# Reshaping a nanobody against a UPF0102 protein

Our target is EYC71_09115, a UPF0102 family protein from Gammaproteobacteria, or possibly one domain of it.

The target sequence: MQVMRSSGSLFENIALAHVKAQGLSLLERNFNCRFGEIDLILREGNVVVFLEVRYRKSQAFGGAMQSIGSHKRERLLKAASLFLQSRPEFARNACRFDVMAIAGSAQQPDINWQRNAFEAC

The starting nanobody: QVQLVETGGGLVQPGGSLKLSCAASGSSLSILLAGWYRQAPGKQRELVATMFSSGDTDSEDSVKGRFTISRDNAKNTVYLQMNSLKPEDTAVYYCNALIRGRAMAFYWGQGTQVTVSS

Co-folded model of the target and the binder:
């Protein structure tokens, strides 16, 4: 019996596989709190990485690489703070916020992984 | 090394006021997000107030109207003004901040005790 998956879950799986191939490990996915949601929470060495996965089927009107708005940034920061509160083992770890923009198809994805996307703003 | 140091706790009577401070030590730092948390004996640590990067603030319902979070960017210090204190406000108060230095990271202070009793 095969379990049907949504397109969003498929692209999150693609993102997770890509970052694992680059040496990152998964800490948590789809972390939810009253401030918002974080798609993927990862570790790269001693750095906790909060990753936003964005998908667009079309490149029209700027595609998936559009910047994260100030309201979304605030909610991501609050959610990350709550995650770290629940995990005191990461109290001394650095952290960063990344965006992975995925375009094209699941069979031939066009991945653009922007590290420190949050700080660049 | 970046450290957060809370000060300003102590013993106060009901109805009194305290102002807590949370100073970030280190050079070339900026506080991007700050929060105050508290933990009463035998209870879970809970969020009390948040200051966002925009300068907007939010306080939890139990302290709304009584506690105000603020900051002094020149001193890299965040404050919690606590007015109309009640015995149920008795707790260890912790600050938490996302700080940009050489790297960006979340930090916790060691905590400062606030005791409200007659």
């Amino acid at each position: 019996m095969q379990v049907m998956r949504s397109s969003g879950s498929l692209f999150e799986n693609i993102a997770l596989a890509h970052v694992k191939a680059q040496g990152l490990s998964l800490l948590e996915r789809n972390f939810n709190c009253r401030f918002g949601e974080i798609d993927l929470i990862l570790r790269e060495g001693n750095v906790v990485v909060f990753l936003e996965v964005r998908y667009r089927k079309s490149q029209a009107f700027g595609g998936a690489m559009q910047s994260i708005g100030s309201h979304k940034r605030e909610r991501l920061l609050k959610a990350a703070s709550l995650f770290l509160q629940s995990r005191p083992e990461f109290a001394r770890n650095a952290c960063r916020f990344d965006v992975m923009a995925i375009a094209g198809s699941a069979q031939q994805p066009d991945i653009n992984w922007q590290r420190n996307a949050f700080e660049a703003c | 090394q970046v450290q957060l140091v809370e000060t300003g706790g102590g013993l106060v009577q009901p109805g009194g006021s305290l102002k807590l401070s949370c100073a970030a030590s280190g050079s070339s730092l900026s506080i991007l997000l700050a929060g105050w948390y508290r933990q009463a004996p035998g209870k879970q640590r809970e969020l009390v107030a948040t200051m966002f990067s925009s300068g907007d603030t939010d306080s939890e319902d139990s302290v709304k109207g009584r506690f105000t979070i603020s900051r002094d960017n020149a001193k890299n210090t965040v404050y919690l003004q606590m007015n109309s204190l009640k015995p149920e406000d008795t707790a260890v108060y912790y600050c938490n901040a996302l700080i940009r230095g050489r790297a960006m990271a979340f930090y916790w202070g060691q905590g400062t005790q606030v005791t409200v009793s007659s």

The site spans the helical stretch from target E74 to Q85, the following loop, and a strand carrying C95 and F97. R34, F35 and E119 lie alongside. Both chains are numbered sequentially, without an antibody numbering scheme.

Every structure and binding outcome here is computed, not measured. Each variant alters the best nanobody so far, the incumbent, and its substitutions carry forward only if it takes over.

## 1. Positions 54 and 105

We begin with S to I at position 54, in CDR2, and A to L at position 105, in CDR3. The modelled variant seems a weaker binder. Neither it nor the start docks convincingly, so contacts cannot tell us why. We keep the start.

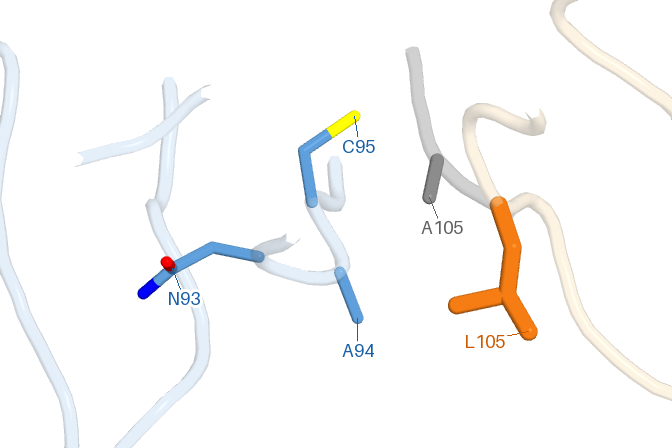
A to L at position 105 near target N93, A94 and C95, with the old side chain gray, the new orange and the target blue. The close-ups each come from a single predicted structure, whose polar contacts are dashed; the description keeps to bonds found in a majority of the models.

## 2. Positions 52 and 106

With F to L at position 52, in CDR2, and F to R at position 106, in CDR3, the predicted grip is looser. Two aromatic rings are gone, but we still have no reliable complex to interpret.

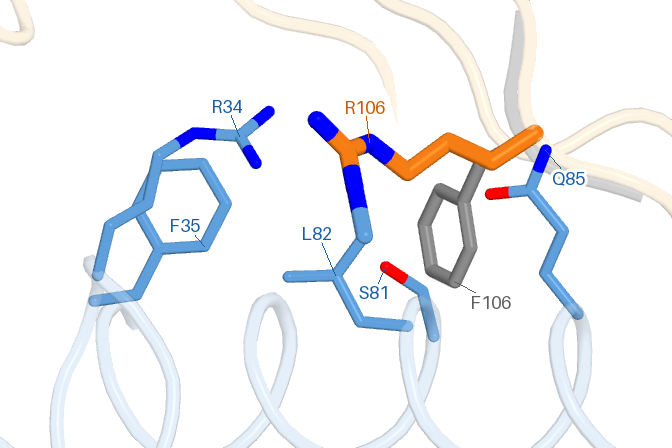
F to R at position 106 near target S81, L82 and Q85, with the old binder overlaid on the new pose.

## 3. Positions 30, 33, 105 and 106

Here we examine S to T at position 30 and L to F at position 33, both in CDR1, with A to Q at position 105 and F to M at position 106. Predicted binding is enhanced, and a credible complex appears.

Binder F33 rests against target S81, and binder M106 against S81 and L84. Binder Q105 lies along target R92 and N93, hydrogen bonding to the R92 backbone, which an alanine side chain cannot do. Binder T30 makes no lasting contact. We cannot divide the credit, but this is our new incumbent.

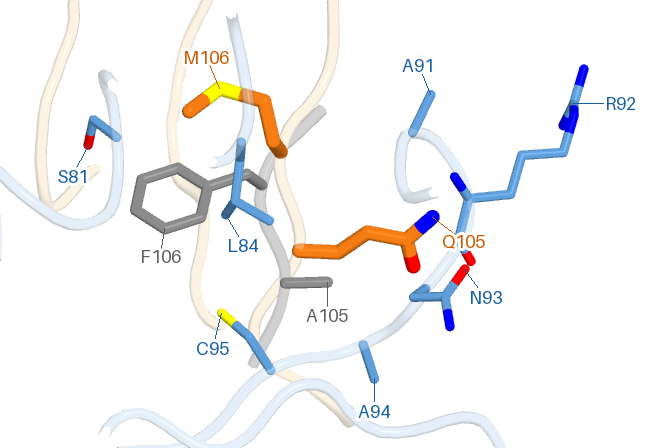
F to M at position 106 and A to Q at position 105, near target S81, L84, R92 and N93.

## 4. Positions 52 and 58

Take F to E at position 52 and D to Y at position 58, both in CDR2. This variant is expected to bind less avidly than the incumbent. The phenylalanine lay against target E74 and K78; glutamate pairs with K78 but brings negative charge close to E74. Tyrosine trades a salt bridge to target R34 for contact with R34 and F35. Either the repulsion or that trade could be responsible.

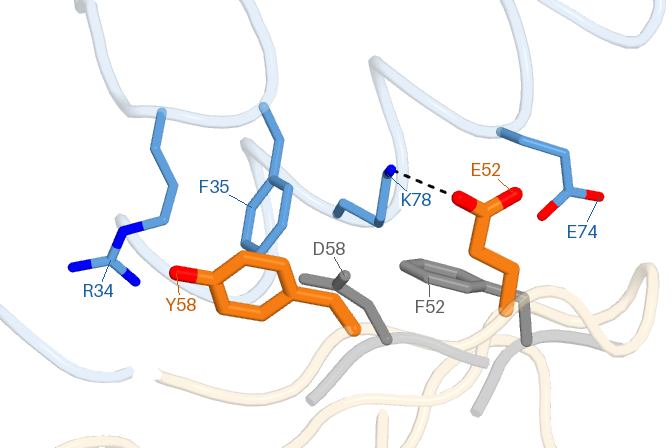
F to E at position 52 and D to Y at position 58, with target R34, F35, E74 and K78.

## 5. Positions 52 and 105

For F to S at position 52 with Q to N at position 105, predicted binding holds. Serine gives up target K78 but hydrogen bonds to E74. The shorter asparagine keeps the bond to the target's R92 backbone and adds one to that of N93. Elsewhere, binder D58 loses target R34, while binder N96 bonds to target Q85. Gains and losses may cancel, and the incumbent stays.

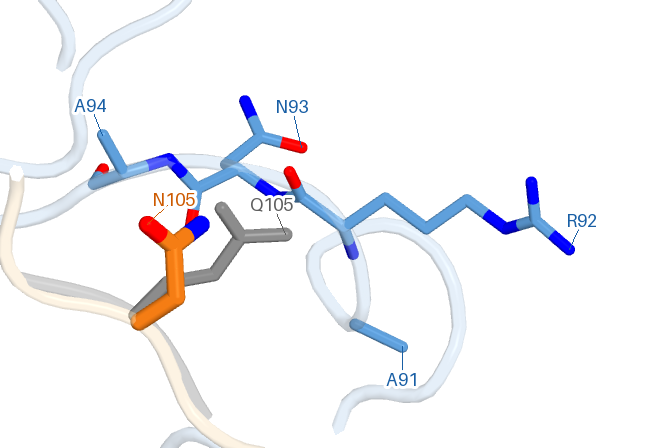
Q to N at position 105 beside target A91, R92, N93 and A94.

## 6. Positions 33, 56, 58 and 98

Next come F to Y at position 33, D to G at position 56, D to I at position 58 and L to K at position 98. The modelled binder seems far weaker and no longer docks reliably. Binder L98, in CDR3, had grazed target L77, S81, L84 and C95. That largely nonpolar patch may suit lysine poorly, though the other substitutions could contribute.

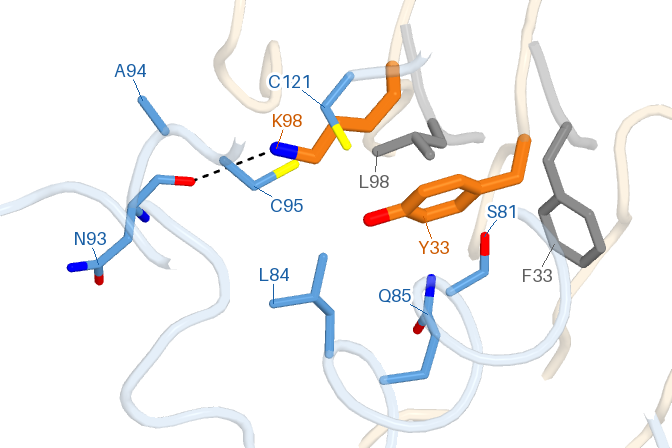
L to K at position 98 and F to Y at position 33, with target S81, L84, Q85 and C95.

## 7. Positions 56 and 104

With D to H at position 56, in CDR2, and M to L at position 104, in CDR3, the computed grip is tighter. The aspartate had no stable partner, whereas histidine touches and hydrogen bonds to target E74. Removing an acid near that glutamate plausibly helps too. Leucine preserves methionine's contacts with target C95 and F97, including the backbone bond to C95.

Meanwhile, binder D58 switches its salt bridge from target R34 to K78, binder T50 meets K78, and binder F52 reaches target L77. Both substitutions carry forward.

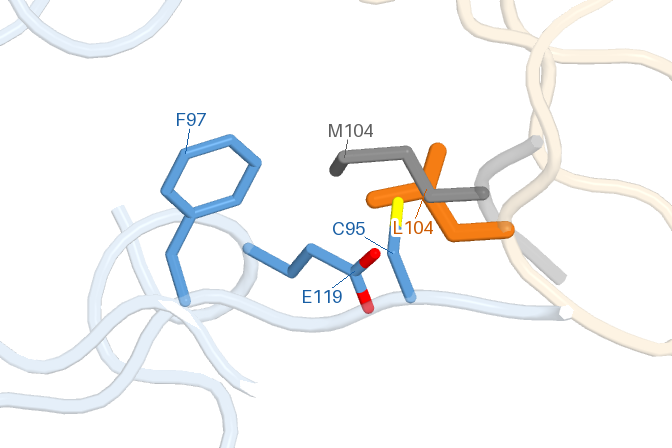
M to L at position 104 with target C95, F97 and E119.

## 8. Positions 56 and 103

Now consider H to R at position 56 and A to P at position 103, in CDR3. Predicted binding is diminished. Arginine replaces the hydrogen bond to target E74 with a salt bridge, and proline meets target A94 more fully than alanine did. Those contacts do not explain the decline; perhaps proline constrains the loop unfavorably.

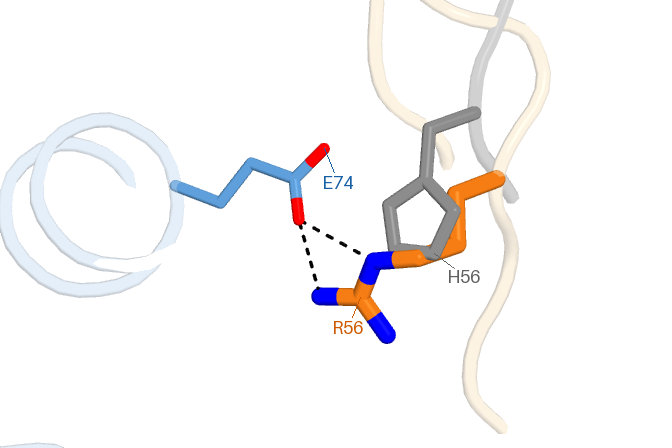
H to R at position 56 beside target E74.

## 9. Positions 52 and 58

The variant with F to Y at position 52 and D to S at position 58 is predicted to bind about as well as the incumbent. Tyrosine keeps target E74 and K78 but loses L77. Serine only brushes K78, and binder R100 loses its salt bridge to target E119. Neither ion pair appears essential, but we have no gain to keep.

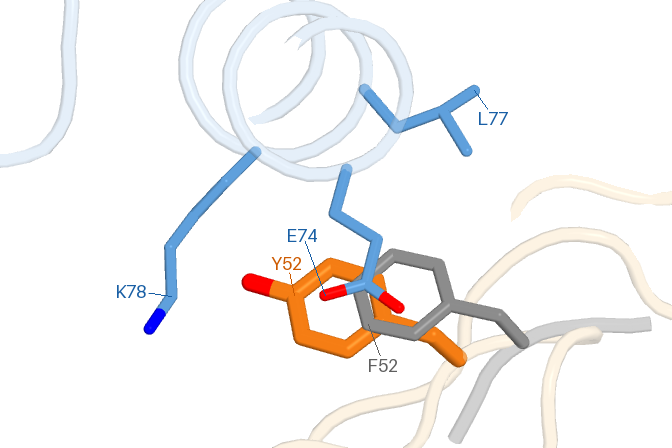
F to Y at position 52 with target E74, L77 and K78.

## 10. Positions 33 and 98

For F to T at position 33 with L to R at position 98, computed binding worsens sharply, leaving no trustworthy complex. We have removed the ring against target S81 and put a charge where leucine met target F97. Either could unsettle the interface.

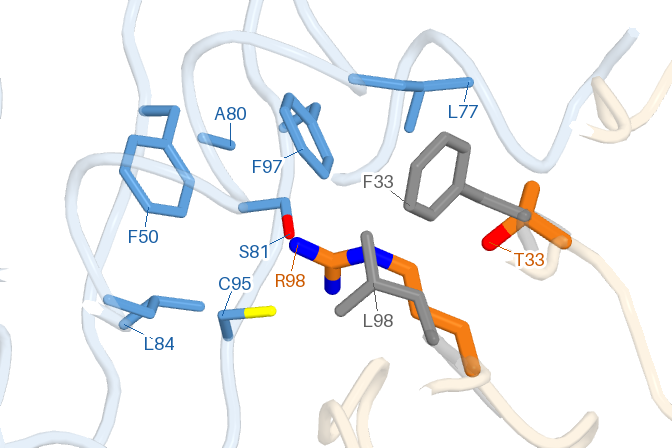
L to R at position 98 and F to T at position 33, overlaid on the earlier pose near target L77, S81 and F97.

## 11. Positions 52, 98, 103 and 104

Here we combine F to L at position 52, L to Q at position 98, A to V at position 103 and L to N at position 104. The modelled binder seems much weaker, with no settled placement. Both leucines had touched target F97, and polar amides are probably poor replacements against that ring, although neither is tested alone.

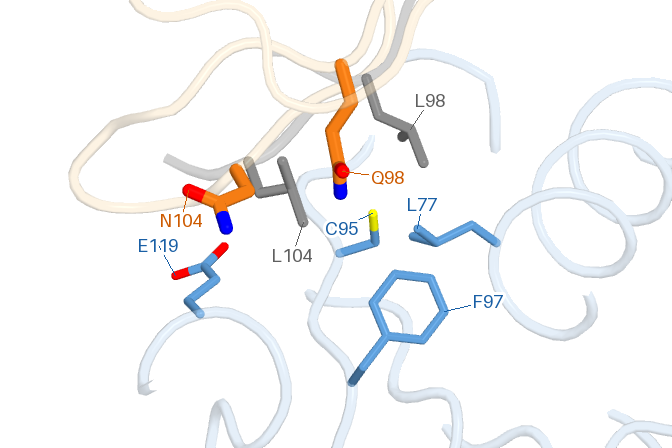
L to N at position 104 and L to Q at position 98, overlaid on the earlier pose near target C95 and F97.

## 12. Positions 50 and 52

With T to W at position 50 and F to N at position 52, the predicted grip is far looser, and docking becomes unreliable. Both original CDR2 residues touched target K78. Since a small polar residue was tolerated at 52 in variant 5, crowding by tryptophan is the likelier cause.

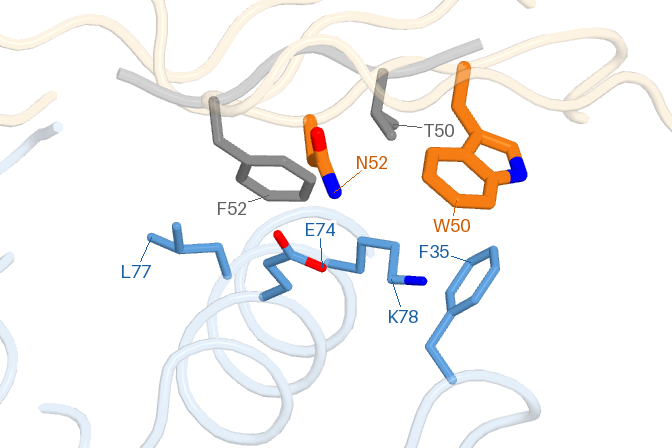
F to N at position 52 and T to W at position 50, with target F35, E74, L77 and K78.

## 13. Positions 104 and 105

We turn to L to R at position 104 and Q to K at position 105. Predicted binding is diminished. Arginine keeps the backbone bond to target C95 and adds a hydrogen bond to N116, but gives up leucine's packing against C95 and F97. Lysine lies along target N93 and A94 without glutamine's bond to the R92 backbone. The new contacts apparently cannot repay these losses.

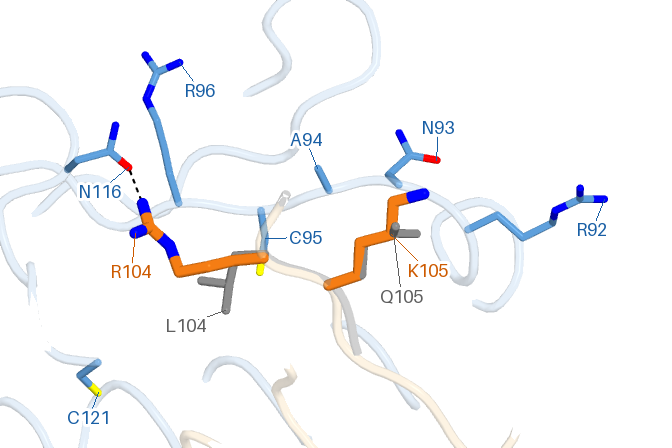
L to R at position 104 and Q to K at position 105, with target R92, A94, C95 and N116.

## 14. Positions 33, 54, 98 and 104

Take F to W at position 33, S to Q at position 54, L to R at position 98 and L to V at position 104. We expect far less avid binding, and no dependable complex forms. The serine only skimmed target E74, but the ring against S81 grows and both leucines against F97 disappear. Losing binder L98 is a recurring suspect, though never an isolated one.

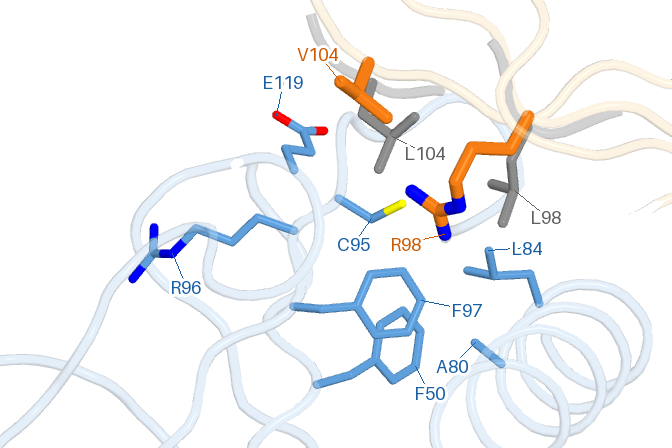
L to R at position 98 and L to V at position 104, overlaid on the earlier pose near target L84, C95 and F97.

## 15. Positions 52 and 104

For F to Y at position 52 with L to F at position 104, predicted binding worsens greatly, and the docking is uncertain. That tyrosine was tolerated in variant 9, so suspicion falls on position 104. A rigid ring may not fit where leucine sat against target C95 and F97.

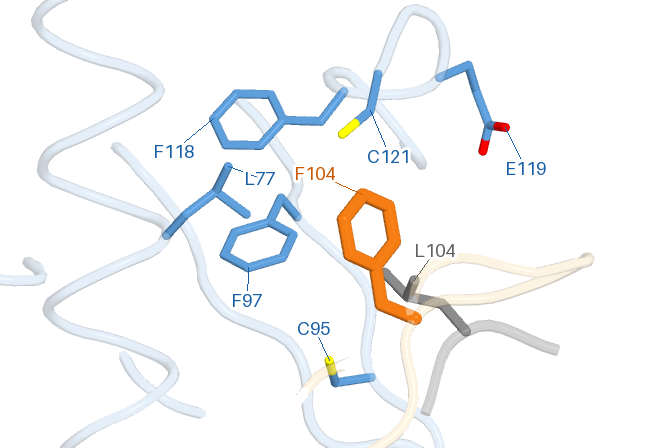
L to F at position 104 with target C95, F97, F118 and E119.

## 16. Positions 103 and 106

Now we make A to Y at position 103 and M to F at position 106. The modelled variant seems a much stronger binder. Tyrosine leans on target A94, which alanine scarcely reached. Phenylalanine, the original residue at 106, keeps methionine's contacts with target S81 and L84 and adds A80 and C95, apparently filling the space between helix and strand better.

Elsewhere, binder F33 gains target L77, framework Y37 bonds to the target's L82 backbone, and framework R45 meets target Q85. The pair shares the credit and becomes the incumbent.

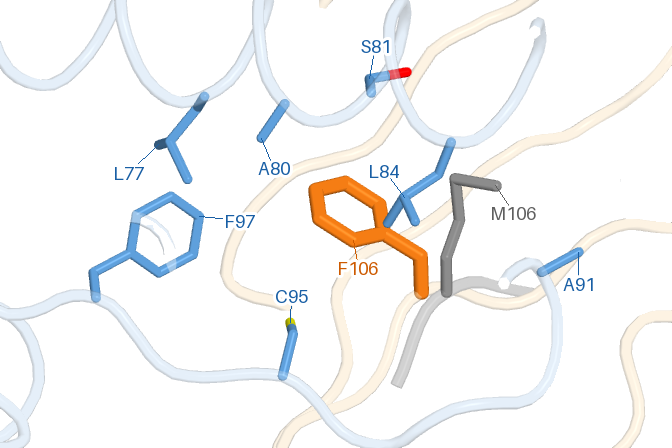
M to F at position 106 with target A80, S81, L84 and C95.

## 17. Positions 33 and 50

With F to Y at position 33 and T to G at position 50, the computed grip is looser. Tyrosine retains target K78 but loses L77 and S81, and glycine loses threonine's contact with K78. The framework's recent gains at target L82 and Q85 also vanish, suggesting a poorer fit along the helix. We keep the incumbent.

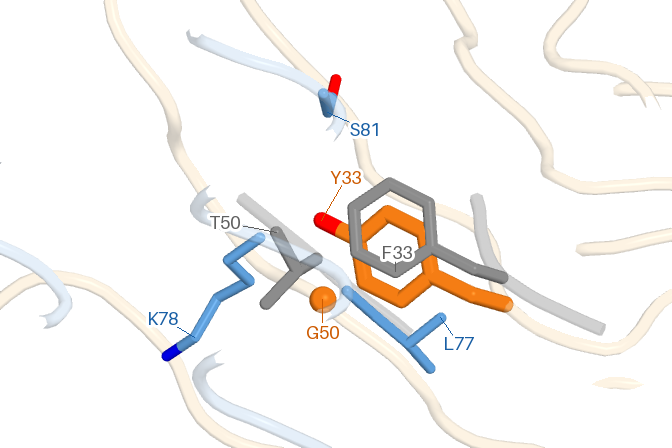
F to Y at position 33 and T to G at position 50, with target L77, K78 and S81.

## What this target wants

The best design is variant 16, which also carries substitutions from variants 3 and 7. It docks with confidence and is predicted to bind far better than the start.

Its sequence: QVQLVETGGGLVQPGGSLKLSCAASGSSLTILFAGWYRQAPGKQRELVATMFSSGHTDSEDSVKGRFTISRDNAKNTVYLQMNSLKPEDTAVYYCNALIRGRYLQFYWGQGTQVTVSS

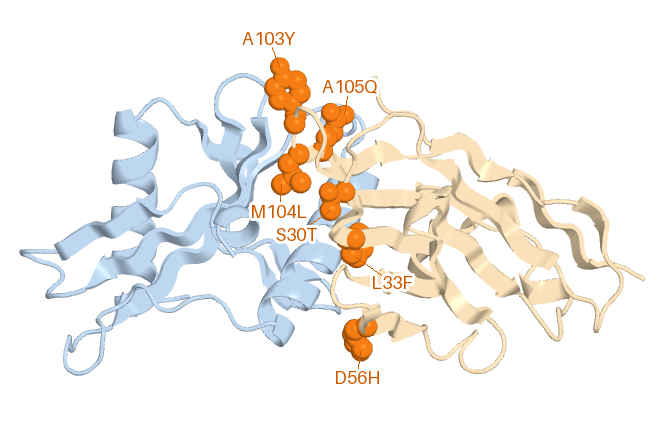
The final complex, with the target pale blue, the binder pale orange and side chains differing from the start as orange spheres.

The predictions favor a nonpolar center: binder F106 between helix and strand, F33 against target L77, K78 and S81, and leucines at 98 and 104, the latter against target C95 and F97. Nearby, they favor binder Y103 over target A94, and an amide at 105 bonding to the R92 backbone.

In CDR2, they favor histidine at 56 facing target E74, threonine at 50 against K78, and an uncharged residue at 52, where phenylalanine serves well. Binder D58's salt bridge seems optional. Framework Y37, R45 and W108 complete the interface around target Q85.

They disfavor polar or charged side chains at binder 98 and 104, a ring at 104, tryptophan or glycine at 50, and an acid beside target E74. Because substitutions always came in groups, each of these preferences remains an inference.